Student: How does a small helical binder grip a surface where greasy side chains lie among charges and exposed backbone? It has to cover the former while replacing the water around the latter. Our target is a cation transporter from Halomonadaceae, and the minibinder has 82 residues.

The target sequence is: MKFDQFVRLARQSSIAELHIESHEGNVFVFRALTQDGEENVLEDSHGQPLRPHSLSDARERLIKAGGLEELPLYLVQQVPYDEMIGLEADQEAHKTPMTLHSGV

The starting binder is: SVSRRDIEELARLMREFMRSASPGERHLTLEKLRDLQRAAREGKVTVMSIENRVEILMEIFKDNERNRRRLREFLRRFRASQ

Structure prediction before any mutation:
């Protein structure tokens, strides 16, 4: 899903959640969950996955787009497969609700 | 580069935070501690990855000013040592 398309859909309330996924090796991606349950990685205009450099960078990109203040936003930690087996597939346990503007 | 001392200091803070954390905060912090320890074993801890881990911990403990203050102090010392 292109970032511009994501913004349009989010402003129409067609995006249920946006996940900022934290992966090993200091890698971040955006994953949008649509209201109909599809998951899409957000992409640049060239079709490459967007890779924000930090949580601050991820927030800045979303703030710059505008109109996303009501979007449910989560920090999601990707857990290695062997640790997920120990968690008994409790997916909600590794989601952290975020606000778009830092509460610092 | 990131020293073993810096990694161990951040791990110590995470353990201290977990002692008084809610069950949700403790679970997320434990996952971050395990992730840090794994990255350290693989030699993949960079300056940016430490800063990003601190930012994530700031979000986990957004309602805990004492923990946030200690994270800011760690980050200040860490940056000064680079």
């Amino acid at each position: 899903m292109k970032f511009d398309q994501f913004v349009r859909l989010a402003r129409q309330s067609s995006i249920a959640e946006l996940h900022i996924e934290s992966h090993e090796g200091n890698v971040f991606v955006f994953r949008a969950l649509t209201q109909d349950g599809e998951e899409n990685v957000l992409e640049d205009s060239h079709g490459q996955p967007l890779r924000p450099h930090s949580l601050s960078d991820a927030r800045e990109r979303l703030i710059k787009a505008g109109g996303l203040e009501e979007l449910p936003l989560y920090l999601v930690q990707q857990v290695p497969y062997d640790e997920m087996i120990g968690l008994e597939a409790d997916q909600e346990a590794h989601k952290t609700p975020m606000t778009l503007h830092s509460g610092v | 580069s990131v020293s073993r001392r810096d990694i161990e200091e951040l791990a110590r803070l995470m353990r201290e935070f977990m002692r008084s954390a809610s069950p949700g905060e403790r679970h997320l912090t434990l996952e971050k501690l395990r992730d840090l320890q794994r990255a350290a074993r693989e030699g993949k801890v960079t300056v940016m990855s430490i800063e990003n881990r601190v930012e994530i911990l700031m979000e986990i403990f957004k309602d805990n000013e004492r923990n946030r203050r200690r994270l800011r102090e760690f980050l200040r010392r860490f940056r000064a040592s680079q």

Tutor: We can compare candidates that each change one binder residue in the running best. All structures and outcomes here are computed, so the rankings reflect predictions and not measured affinities.

Student: What does Lys32→Phe do in the binder's second helix?

Tutor: Predicted binding is essentially unchanged. An aromatic ring replaces a positive charge, but neither version has a reliable placement on the target, so there are no contacts to interpret. The start remains the running best.

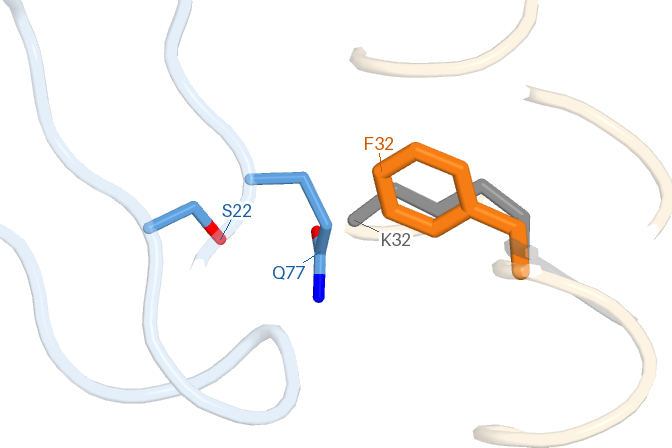
Binder Lys32→Phe, with the old side chain in gray, the new one in orange, and target Ser22 and Gln77 in blue. These views use one predicted model apiece and draw its polar contacts as dashes; the text counts only contacts that most of the models share.

Student: And Arg38→Lys, in the same helix?

Tutor: It ranks about level with the start and is not kept. The positive charge is preserved, and the docking stays uncertain.

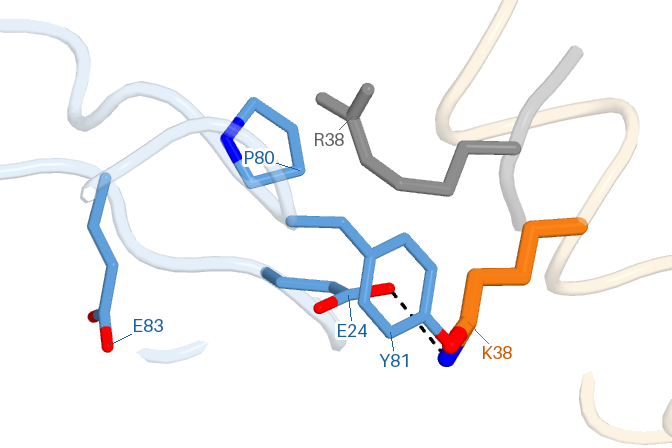
Binder Arg38→Lys with target Glu24, Pro80, Tyr81 and Glu83.

Student: What about shortening an acid in that helix, with Glu31→Asp?

Tutor: The calculation has no real preference, so Glu31 stays. Neither length gives a dependable model of the complex.

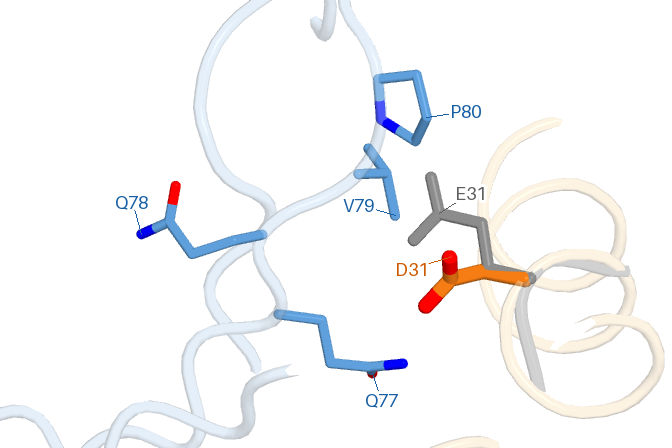
Binder Glu31→Asp, with the old binder overlaid on the new pose, beside target Gln77, Gln78, Val79 and Pro80.

Student: How does Asn52→Phe fare in the third helix?

Tutor: It scores below the start and is dropped. A small hydrogen-bonding amide becomes a bulky ring, but with both placements uncertain, contacts cannot explain the loss.

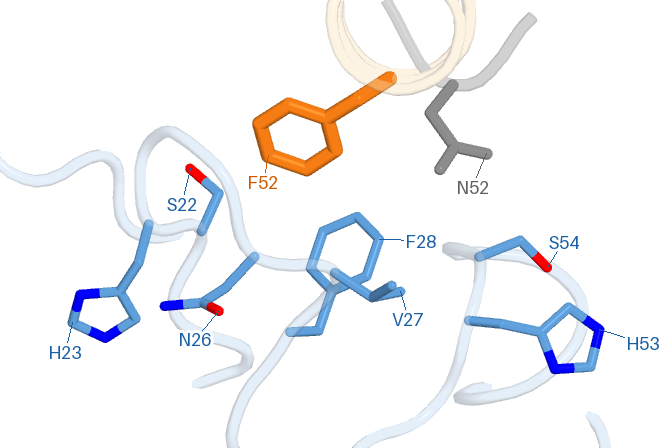
Binder Asn52→Phe with target Asn26, Phe28, His53 and Ser54.

Student: And His27→Leu, back in the second helix?

Tutor: The ranking hardly moves, and His27 stays. Exchanging a polar ring for a branched hydrocarbon leaves the binder's position unresolved.

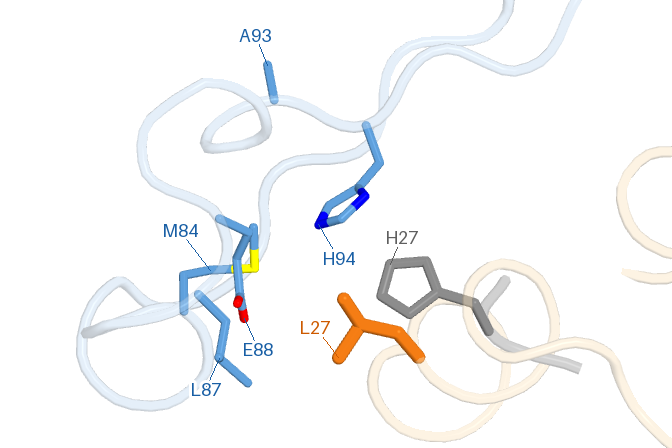
Binder His27→Leu with target Met84, Leu87 and His94.

Student: Does removing a charge there with Glu42→Gln matter?

Tutor: Predicted binding is about the same, so the mutation is left behind. Neither acid nor amide yields a trustworthy interface.

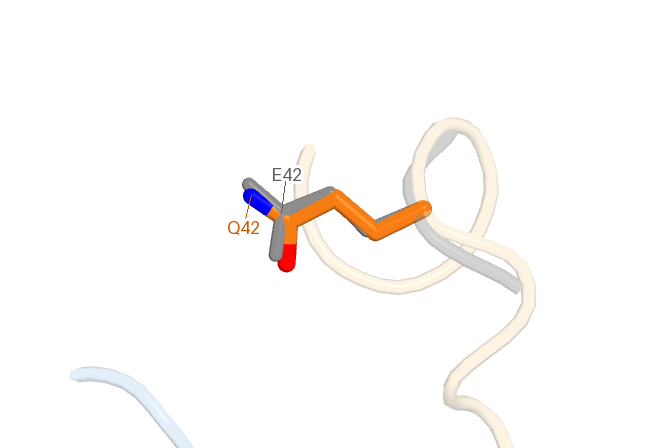
Binder Glu42→Gln, with the old binder overlaid on the new pose and no target residue near enough to draw.

Student: What happens with Glu55→Asp in the third helix?

Tutor: It ranks worse, and the start is still the running best. The carboxylate loses some reach, but neither model is reliable enough to show why that matters.

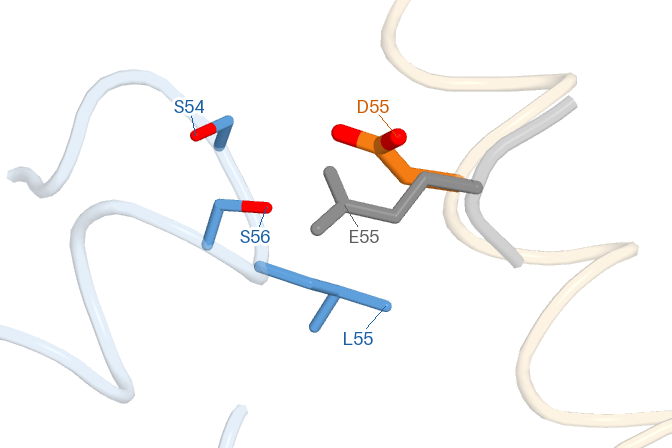
Binder Glu55→Asp with target Ser54, Leu55 and Ser56.

Student: And Arg53→His, in that same helix?

Tutor: It scores far above the start and becomes the running best. The binder now takes a well-defined position, although His53 only grazes target Asn26. That contact hardly explains so large a gain. Perhaps removing the long, positive arginine lets the neighboring binder residues settle against the target.

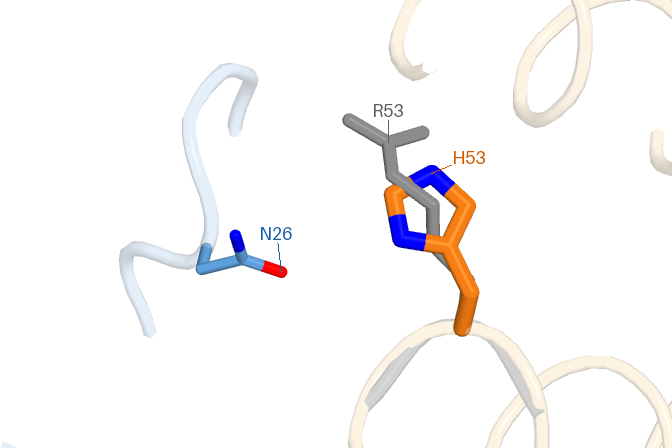
Binder Arg53→His with target Asn26.

Student: With His53 carried forward, what does Glu55→Thr do?

Tutor: Predicted binding is greatly reduced, so Glu55 stays. In the running best, this glutamate rests against target Leu55 and hydrogen-bonds to the backbone of target Leu55 and Ser56, as well as to the Ser56 side chain. Those residues begin a helix, where free backbone NH groups typically welcome a carboxylate. With threonine, the defined placement is lost, plausibly because it has neither the reach nor the charge.

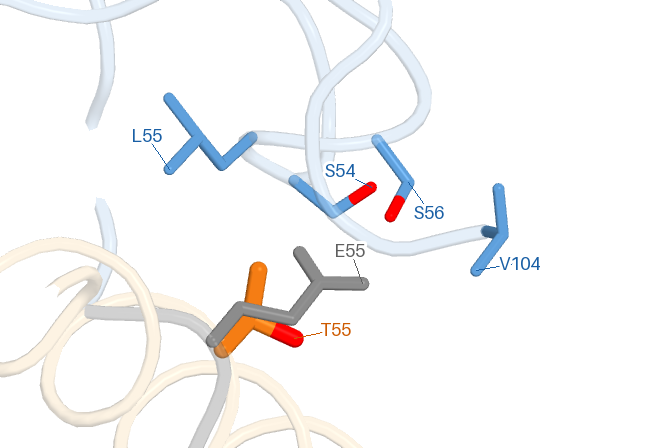
Binder Glu55→Thr with target Ser54, Leu55, Ser56 and Val104.

Student: How about Met48→Tyr, earlier in the third helix?

Tutor: It is disfavored by the calculation and is not kept. Methionine lies against target His53, and tyrosine preserves that contact while adding a hydrogen bond to its backbone. Elsewhere, binder His27 gains packing and a hydrogen bond with target His94, and binder Glu31 meets target Gln77. However, binder Asn52 loses its packing with target Phe28, and binder Ile56 with target Leu75. The lost packing may be worth more than the additions.

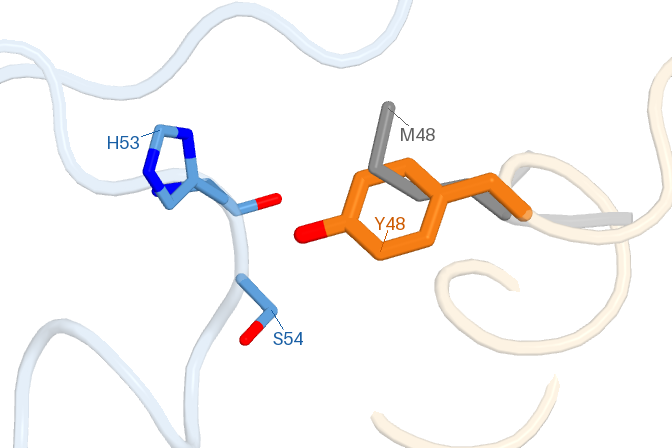
Binder Met48→Tyr with target His53 and Ser54.

Student: What does Asn52→Asp give?

Tutor: It ranks far worse, so Asn52 is retained. The asparagine nestles against target Phe28 and Ser54 and hydrogen-bonds to the backbone of target His53, whereas the aspartate candidate has no reliable docking. Aspartate is similar in size, but it is charged and its side chain cannot donate a hydrogen bond. Together with the earlier phenylalanine result, this suggests a position suited to a compact, neutral donor.

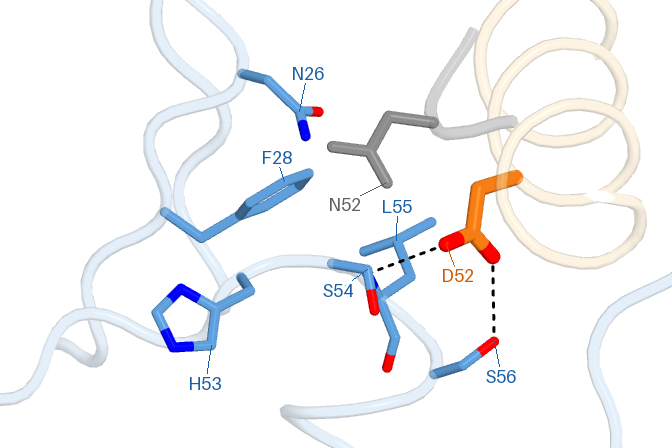
Binder Asn52→Asp with target Asn26, Phe28, His53 and Ser54.

Student: And the opposite kind of exchange, Glu55→Gln?

Tutor: That scores below the running best and is dropped. The placement becomes uncertain, so the bonds to target Leu55 and Ser56 can no longer be assigned. Glutamine keeps the length without the charge, aspartate kept the charge without the length, and threonine has neither. The likely lesson is that both matter, although aspartate was compared in a binder with no settled position.

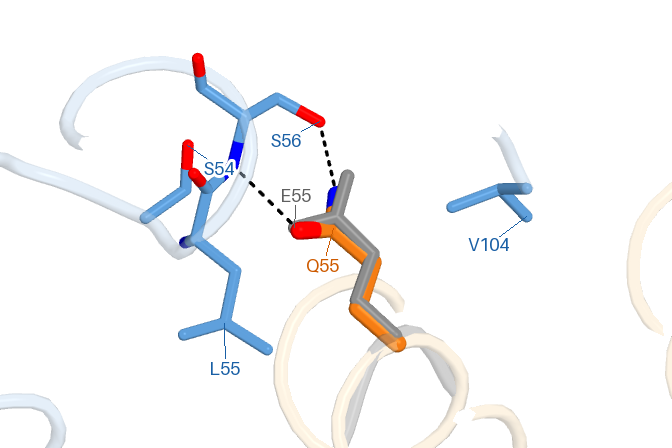
Binder Glu55→Gln with target Ser54, Leu55, Ser56 and Val104.

Student: What about its neighbor, Ile56→Tyr?

Tutor: The calculation strongly disfavors it, and Ile56 stays. Isoleucine fits against a hydrophobic patch formed by target Phe28, Leu55 and Leu75. With tyrosine, no dependable arrangement emerges. Its long ring and polar hydroxyl may be hard to accommodate among those nonpolar side chains.

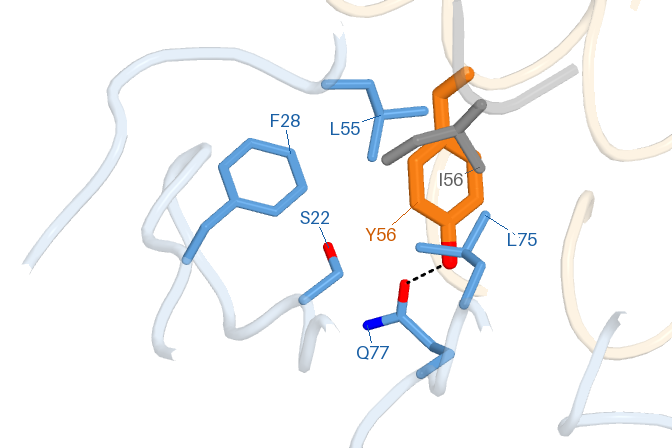
Binder Ile56→Tyr with target Phe28, Leu55 and Leu75.

Student: How does Gly24→Lys fare, near the start of the second helix?

Tutor: Predicted binding is greatly improved, making this the running best. Glycine has no persistent target contact. Lysine lies along target Ala93 and hydrogen-bonds to the backbone of target Glu92 and Lys95, while binder Asp35 gains packing with target Glu24. Lysine's hydrocarbon stem can cover a small nonpolar group and its ammonium tip suits backbone carbonyls, so it may anchor this end of the helix.

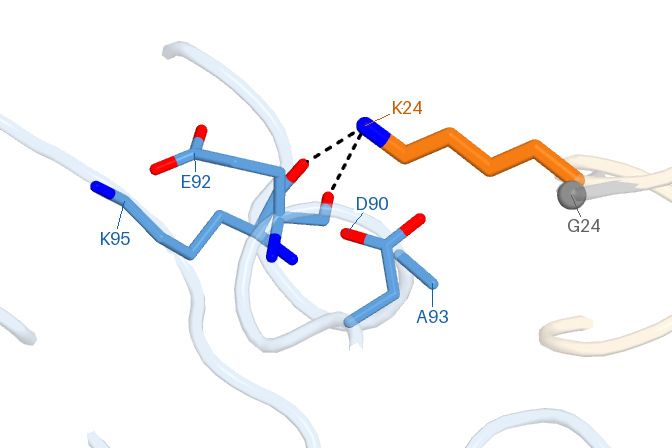
Binder Gly24→Lys with target Asp90, Glu92, Ala93 and Lys95.

Student: With Lys24 and His53 in place, what does His27→Pro do?

Tutor: It ranks better and is carried forward. Histidine touches target Leu87 and His94 and hydrogen-bonds to the latter, whereas proline sits against target Met84. Binder Leu30 also gains packing with target Glu83, and binder Asn52 a hydrogen bond to target Asn26. Proline is often tolerated in a helix's opening turn, and its compact, rigid ring may help the binder seat. Leucine made no clear difference here, but that was before the binder had a defined position, so the two are not directly comparable.

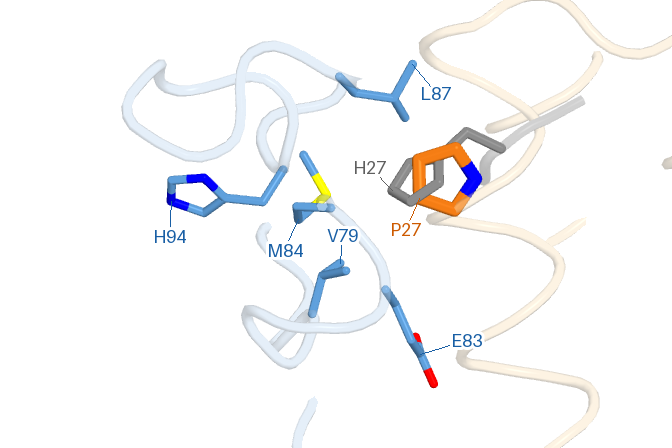
Binder His27→Pro with target Glu83, Met84, Leu87 and His94.

Student: And Lys62→Ile, in the loop after the third helix?

Tutor: It scores about level with the running best, which keeps Lys62. The lysine hydrogen-bonds to the backbone of target Pro97, while isoleucine makes no lasting contact, and binder Glu59 also loses its packing with target Met98. These interactions seem to contribute little, perhaps because water replaces such a loop bond easily.

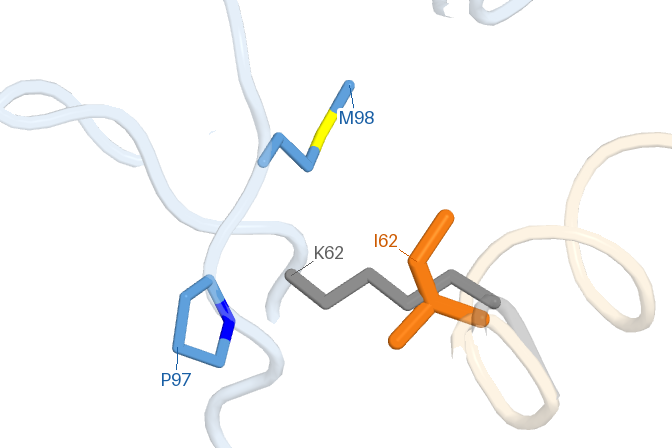
Binder Lys62→Ile with target Pro97 and Met98.

Student: What happens with Glu59→Tyr in the third helix?

Tutor: It scores far below the running best and is not kept. Glutamate forms a salt bridge with target Arg59 and touches target Leu75 and Met98. Tyrosine keeps that packing and extends it to target Leu55 and Thr96, but offers the arginine only a hydrogen bond. Binder Glu55 picks up a salt bridge to that arginine and packing with target Leu55.

Meanwhile, the second helix loses hydrogen bonds: from binder Lys24 to the target Lys95 backbone, and from binder Glu31 and the Leu28 backbone to target Gln77. Binder Glu31 also comes close to the like-charged target Glu24. The larger ring may shift the whole binder, gaining local packing at a cost across the interface.

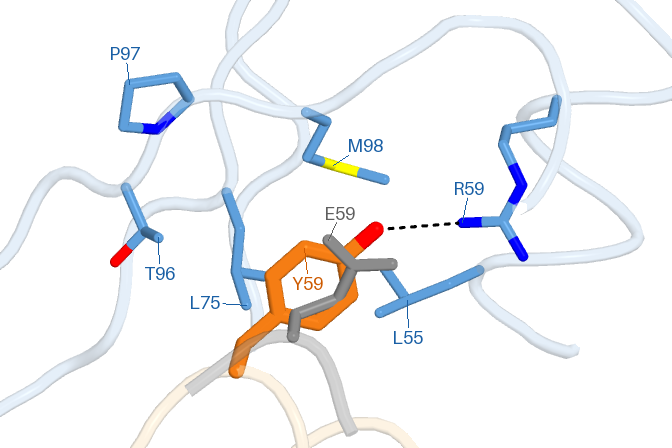
Binder Glu59→Tyr with target Leu55, Arg59, Leu75, Thr96 and Met98.

Student: Which candidate ranks best overall?

Tutor: The one carrying Gly24→Lys/His27→Pro/Arg53→His, which scores far above the start and has a confidently predicted interface.

Its sequence is: SVSRRDIEELARLMREFMRSASPKERPLTLEKLRDLQRAAREGKVTVMSIENHVEILMEIFKDNERNRRRLREFLRRFRASQ

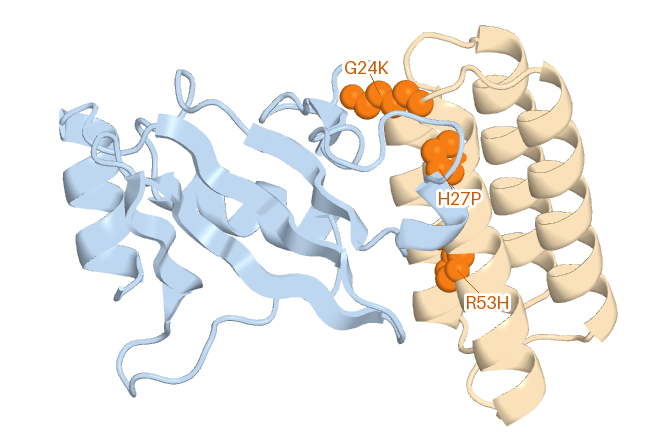
The whole final complex, with the target in pale blue, the binder in pale orange, and binder Lys24, Pro27 and His53 as orange spheres.

Student: So what does this target want from a binder?

Tutor: The predictions favor two helices working together. On the binder's third helix, they favor a neutral amide at 52 for target Asn26, Phe28 and His53, and a full-length glutamate at 55 for the helix start at target Leu55 and Ser56. Position 56 suits a branched hydrophobe against target Phe28, Leu55 and Leu75, and 59 an acid facing target Arg59. Histidine is much preferred to arginine at binder position 53, despite making little contact.

On the second helix, they favor lysine at 24, reaching the backbone around target Ala93, and proline at 27, against target Met84. Binder Leu28 and Glu31 meet target Gln77, and binder Arg38 pairs with target Glu24, though no candidate isolates their worth in this arrangement.

The predictions argue against tyrosine at binder positions 48, 56 and 59, phenylalanine or aspartate at 52, and shortening or neutralizing Glu55. An added contact appears to help only when the rest of the interface stays well seated.